Minibinder replacements against elongation factor Tu

A phenylalanine on a loop of bacterial elongation factor Tu offered an aromatic face to an 86-residue minibinder, beside a stretch of strands and a scattering of charged side chains. None of these binders was made or assayed, so every structure and outcome here is a prediction.

Target sequence: MSTPVKPEIVVEITLLTTEVGGRKNSIPEGEYRGVLGVGTENFSVRFFIPIECNLTPGATQQIGVQFLFPEIALPHFPVGATFTVWEGRIIGNGRVLEVLKQA

Starting binder: MSKEDKLILLKRLHKIIFLALLKEKGEGYSSDALDKYEAIVNAAKEAKSFDDFKKKARAIFKGFKESELTESQKILREEVLKLLKQ

In silico complex, binder last:
């Protein structure tokens, strides 16, 4: 990917612990392709996990997020919106901290 | 084709595709599943009509070889193909 990283929102994500059904392994720094849920709707995203950070089960982290189809997704993610994180099941949750509009 | 029609179909496909193509072992989604769904989203952006979108999506989803799927995945694949014929 030669295009510069341009997250569209900044969120605070908390992963569930492994004991309550979350991931067993950390998500490493860099780009991770995942799914966010709001109500009954799901949206494909890329997480931009910061350098020096792995997102471990049970941890909370501020990350940038970019949507595969932002025209459809962004109306569901205003500042303060809450959401779930999915890998076939809920593995975490979060809240929108900031919306970064692209020109 | 209206944005609402595309959105409804994409939401149904998203759930079925990601559930059907979760990695059997390990964590996350298969790269093939992610690539297939991305291709379907791009087809929705480019399609000239709702029927054109469904035709393109069917072709992409038929790219899954049945011999490489679990029984649960085969059932979900057929559900997707039925949706795309409507």
């Amino acid at each position: 990917m030669s295009t510069p990283v341009k997250p569209e929102i900044v969120v605070e994500i908390t992963l569930l612990t492994t004991e309550v059904g979350g991931r067993k392994n950390s998500i490493p720094e860099g780009e991770y392709r995942g799914v966010l849920g709001v109500g009954t709707e799901n949206f494909s995203v890329r997480f931009f996990i910061p350098i020096e950070c792995n997102l471990t089960p049970g941890a909370t982290q501020q990350i940038g997020v970019q949507f595969l189809f932002p025209e459809i997704a962004l109306p569901h993610f205003p500042v303060g919106a809450t959401f779930t994180v999915w890998e076939g099941r809920i593995i975490g949750n979060g809240r929108v901290l900031e919306v970064l509009k692209q020109a | 084709m209206s944005k609402e029609d595309k959105l409804i179909l994409l939401k149904r496909l998203h759930k079925i595709i990601f559930l059907a193509l979760l990695k059997e072992k390990g964590e996350g989604y298969s790269s093939d599943a992610l690539d297939k769904y991305e291709a379907i989203v791009n087809a929705a952006k480019e399609a000239k009509s709702f029927d054109d979108f469904k035709k393109k999506a069917r072709a992409i989803f038929k790219g899954f070889k049945e011999s490489e799927l679990t029984e649960s995945q085969k059932i979900l694949r057929e559900e997707v193909l039925k949706l795309l014929k409507q």

That phenylalanine, the target's F69, met binder residues L10 from the first helix and V41 and K45 from the second. The first helix also crossed the target's V35, while E27, in the binder's connecting loop, paired with the target's R23. Each mutant was built on the best design so far, the incumbent, and compared with it.

L34F+E38D came out behind in the prediction. Both second-helix residues had engaged the target's R33, L34 by close contact and a backbone hydrogen bond, E38 by a salt bridge. The mutant could not be placed reliably, so a bulky ring and a shortened acid were only possible explanations.

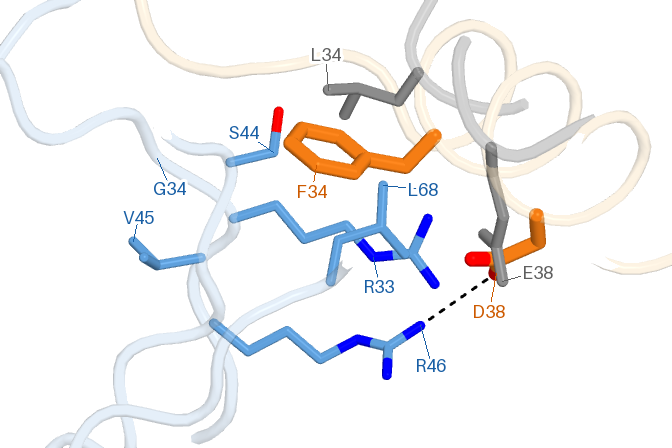
L34F+E38D near the target's R33, R46 and L68, with old side chains gray, new ones orange and target residues blue. In every panel, a dashed line is a polar contact in that particular model; the text goes by what most predictions agree on, which may be fewer bonds.

L10Y+H14N+L21F came out far ahead and became the incumbent. The binder shifted, and Y10 reached beyond the target's F69 to E71 and I72. N14 traded histidine's hydrogen bond to the target's S44 for one to the N42 backbone, nestling against F43, F69 and I72. F21 covered the target's G34, V35, W86 and E87, where leucine had made no lasting contact, while the binder's Y29 withdrew from that patch. Broader burial of the first helix plausibly helped, though no single replacement could take the credit.

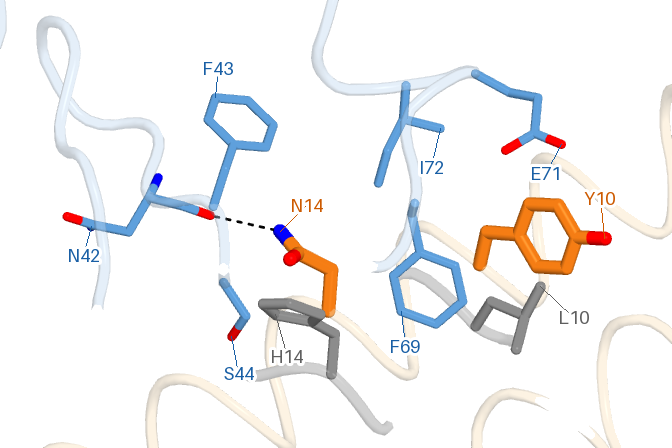
H14N and L10Y near the target's N42, F43, F69, E71 and I72, with the old binder superposed on the new pose.

With L34I+V41A the prediction moved ahead again, and this pair was also kept. I34 leaned on the target's R33 as leucine had. A41 touched both L68 and F69 of the target, where valine had met only F69, and the binder's E38 regained its salt bridge to R33. The smaller side chain may have let the second helix settle better.

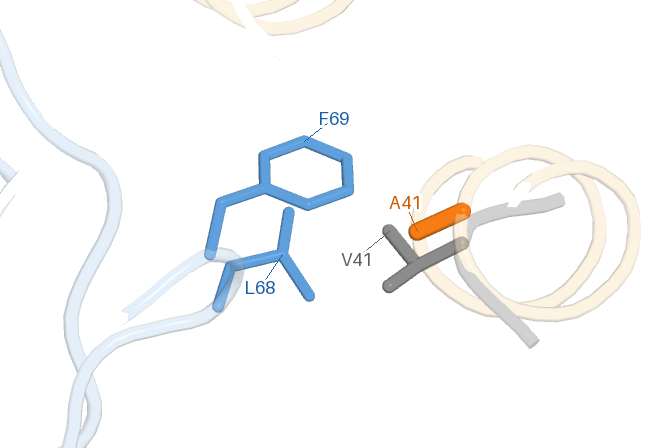
V41A beside the target's L68 and F69.

F18Y+E27K fell far behind. E27 had paired with the target's R23 and hydrogen-bonded to K24 and N25; lysine held none of this, as expected of a positive charge in a basic loop. On the first helix, Y18 kept the target's V35 and N42 but lost W86, as did the binder's F21.

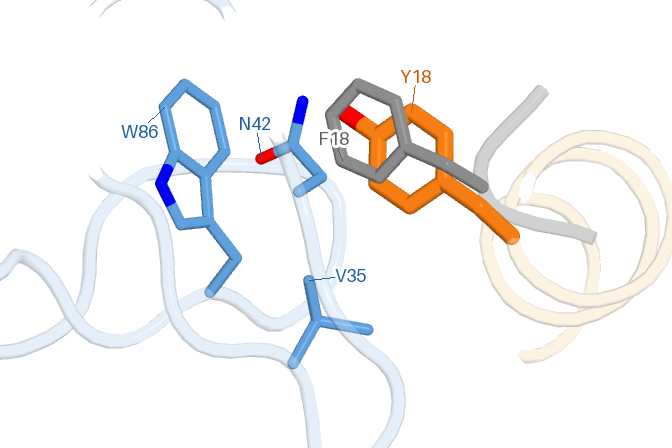
F18Y near the target's V35, N42 and W86.

K11M+F21T finished about level, leaving the incumbent in place. M11 rested against the target's I72 just as lysine had. T21 only grazed the target's V35 and G88, giving up the ring's broad coverage, while the binder's G28 gained a backbone hydrogen bond to E87. Either the ring was dispensable or other changes compensated.

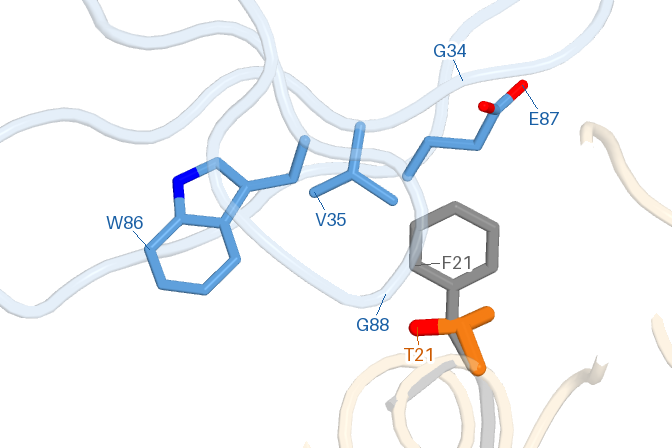
F21T near the target's V35, W86, E87 and G88.

The prediction put Y10E+F18Y+A41G far behind. E10 kept the target's F69 but set a negative charge beside E71, where tyrosine had fitted. Y18 hydrogen-bonded to the target's N42 while losing V35 and W86, and G41, lacking alanine's methyl, scarcely reached L68 and F69. Repulsion and thinner hydrophobic contact could both have contributed.

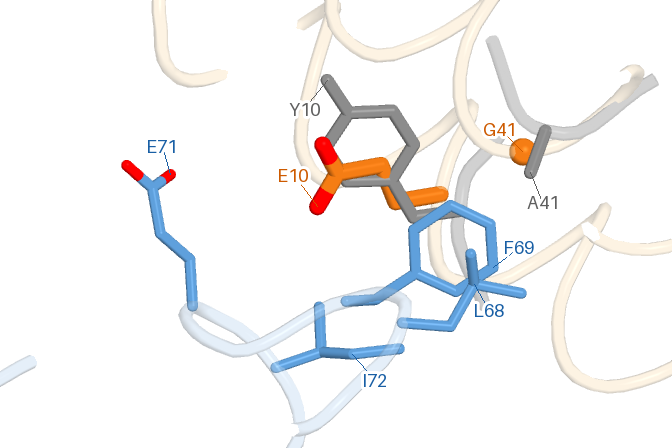
Y10E and A41G near the target's L68, F69, E71 and I72.

F21Y+I34N also came out far behind, with no dependable pose. It added polar groups where F21 had covered the target's V35 and W86 and where I34 had leaned on R33. Burying such groups without partners is costly, but there were no new contacts to check that against.

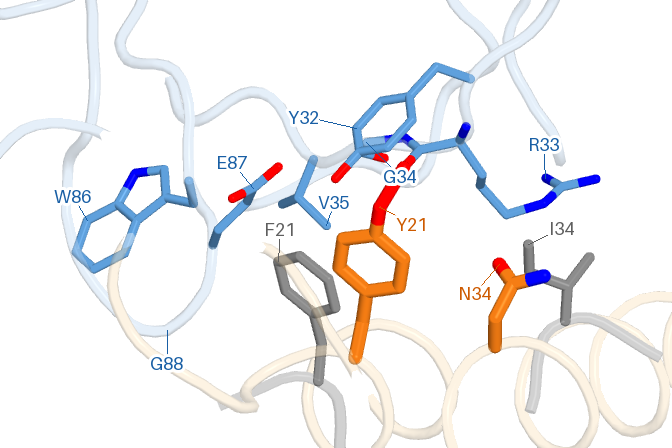
F21Y+I34N near the target's R33, V35, W86 and E87.

Y10K+A41V+D51N landed far behind the incumbent. K10 formed a salt bridge with the target's E71 and kept F69, but lost tyrosine's contact with I72. V41 met the target's L68 and F69 like alanine, yet the binder's K45 slipped off F69, perhaps displaced by the extra bulk. Position 51, on the third helix, stayed clear of the target.

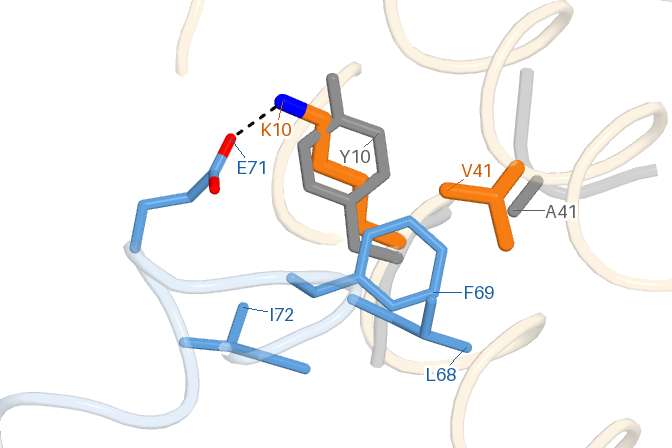
Y10K and A41V near the target's L68, F69, E71 and I72.

For I17M+G28L+E38K, the predicted result was far behind. M17 firmed up a glancing contact with the target's L68, and L28 remained as peripheral as glycine. The likeliest liability was K38, which replaced glutamate's salt bridges to the target's R33 and R46 with a like charge near R46.

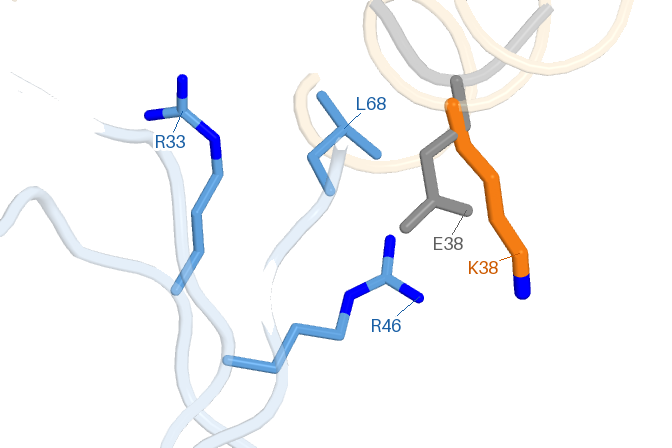
E38K near the target's R33, R46 and L68.

N14H+E27D trailed by a wide margin. H14 reproduced asparagine's contacts, although the binder's Y10 lost the target's I72. D27 kept the target's R23 and a hydrogen bond to N25, but missed the K24 and N25 backbone, presumably for lack of reach. These modest changes only partly explained so large a drop.

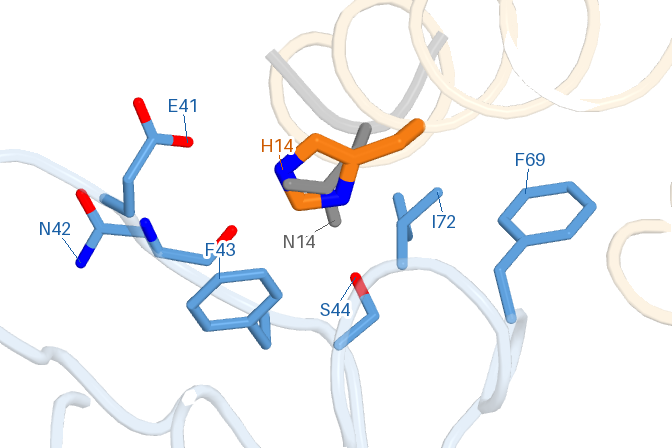
N14H near the target's N42, F43, F69 and I72.

L13F+F18V+F21I came out far behind in the prediction. F13 met the target's F69 as leucine had. V18 added the target's F43 and S44, and I21 added R33, but neither retained the contact its aromatic predecessor had made with W86. The binder's E27 also lost its hydrogen bonds to the target's backbone, suggesting that the disturbance spread into the loop.

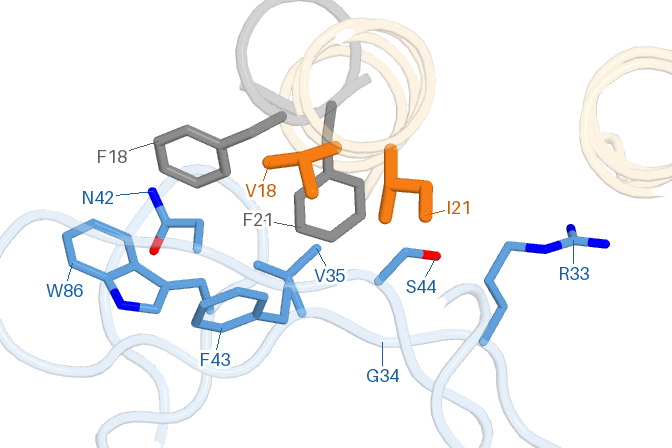
F21I and F18V near the target's R33, V35, N42 and W86.

F21D+I34L finished far behind, and its placement was uncertain. Leucine had already been accommodated against the target's R33, so suspicion fell on D21, which would bring an acid to the phenylalanine's patch of V35, W86 and the negatively charged E87.

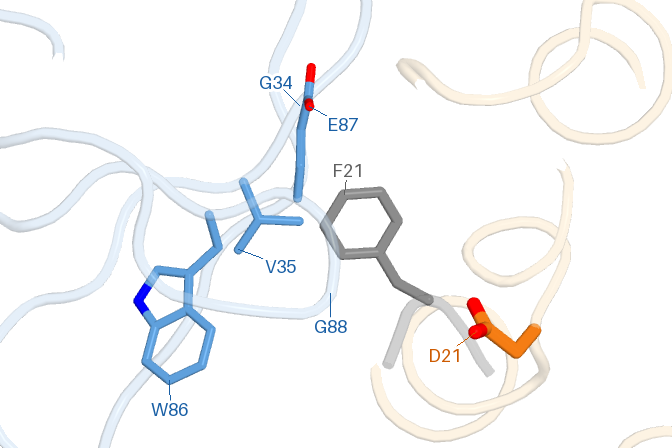
F21D near the target's V35, W86 and E87, with the mutant overlaid on the incumbent's pose.

L7M+N14I+K45I was predicted far behind, again without a trustworthy pose. L7 had touched the target's E71, while N14 and K45 had hydrogen-bonded to the backbone of its N42 and L68, respectively. Isoleucine side chains can make neither bond, which may have mattered.

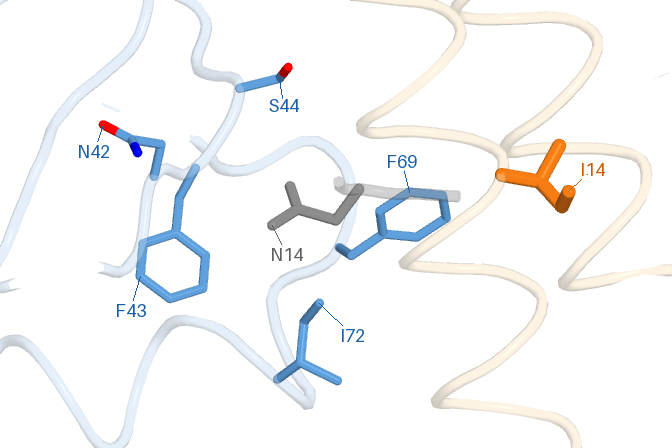
N14I near the target's N42, F43, F69 and I72, with the mutant overlaid on the incumbent's pose.

Y10I+K11Q+G28Y dropped far behind. It removed the ring spanning the target's F69, E71 and I72, changed the lysine beside I72, and put a large residue at a loop glycine that had only brushed the target. With no reliable complex, the cause remained open.

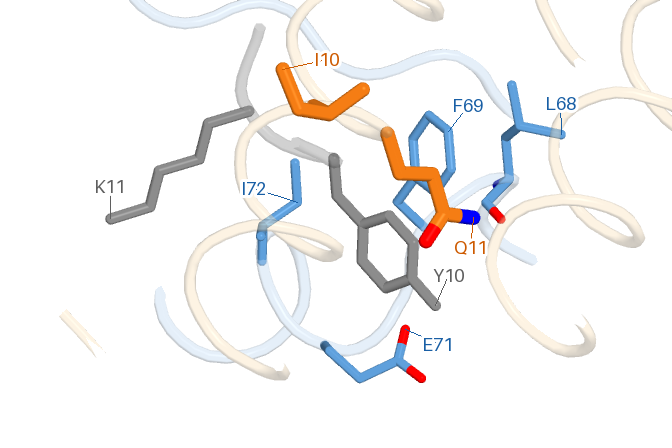
Y10I and K11Q near the target's F69, E71 and I72, with the mutant overlaid on the incumbent's pose.

Y10M+L13V+F21N ended far behind as well. V13 still touched the target's F69, but M10 lost I72, and N21 kept only V35, surrendering W86 and E87. Since a small polar residue at 21 had been tolerated earlier, the loss may have come from thinning both ends of the helix's footprint together.

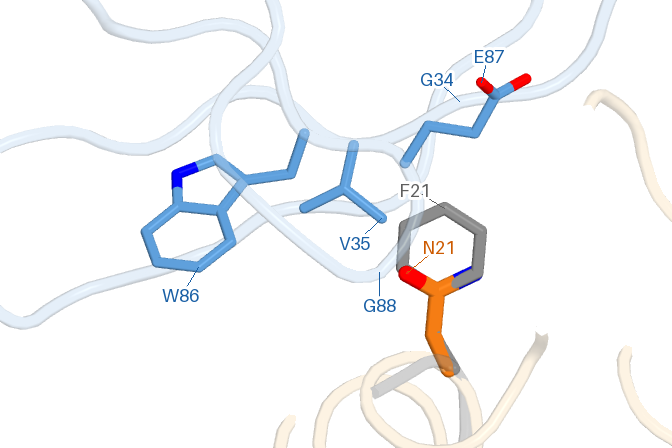
F21N near the target's V35, W86 and E87.

The prediction left N14S+E27D far behind and gave no convincing pose. Both replacements shortened hydrogen-bonding side chains, one facing the target's N42 backbone and the other its R23, K24 and N25. Insufficient reach was a plausible explanation, though unconfirmed.

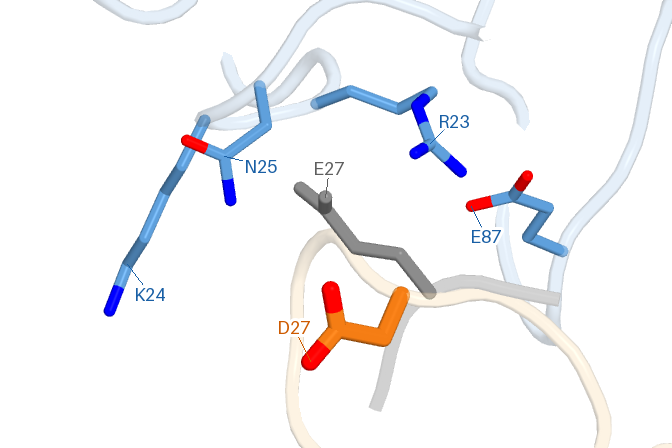
E27D near the target's R23, K24 and N25.

Y10K+I34L came out behind. L34 met the target's R33 as isoleucine had, while K10 kept F69 and paired with E71 but lost I72. The salt bridge seemed a poor exchange for the ring, although the replacement at 34 could have shared the cost.

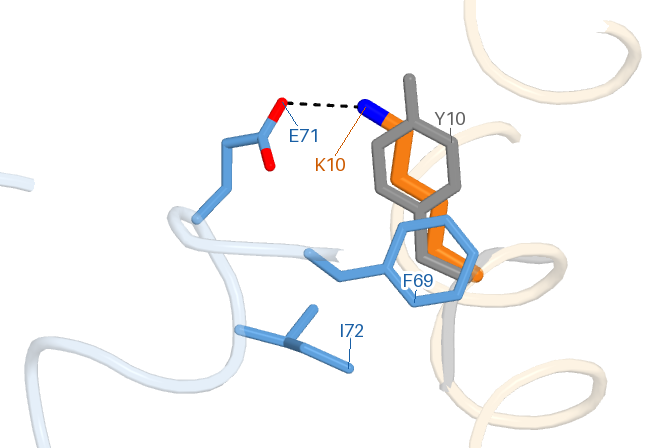
Y10K near the target's F69, E71 and I72.

The best design was therefore L10Y+H14N+L21F+L34I+V41A, far ahead of the start in the prediction and with a confidently modelled interface.

Final binder: MSKEDKLILYKRLNKIIFLAFLKEKGEGYSSDAIDKYEAIANAAKEAKSFDDFKKKARAIFKGFKESELTESQKILREEVLKLLKQ

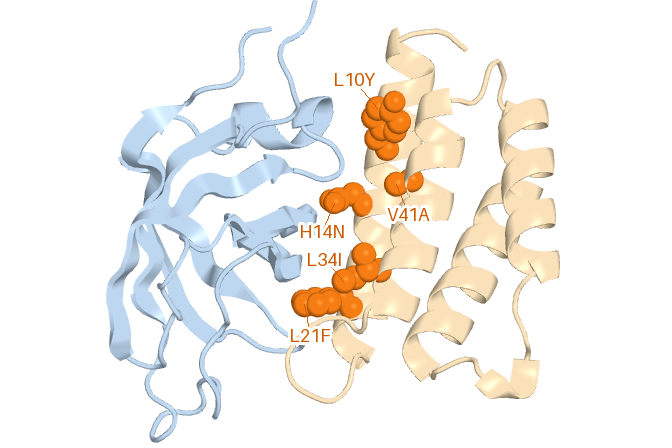
The final complex, with the target pale blue, the binder pale orange and side chains that differ from the start as orange spheres.

Although no replacement was tried alone, the predictions favored a broadly buried first helix held by polar anchors. Around the target's F69, they preferred tyrosine at binder position 10, reaching E71 and I72, asparagine at 14, bonded to the N42 backbone, and alanine at 41, with K45 bonded to the L68 backbone. Over the target's V35 and W86, they favored phenylalanine at binder positions 18 and 21, though threonine at 21 was tolerated alongside M11. Toward the target's arginines, they favored binder glutamates at 27, for R23 and its loop, and at 38, for R33 and R46, with an aliphatic residue such as isoleucine at 34. The changes to avoid, judging from the mutants that fell behind, were reversing or shortening those glutamates, placing acids near the target's E71 or E87, adding a hydroxyl to either binder phenylalanine, and giving up the ring at 10, even for a salt bridge.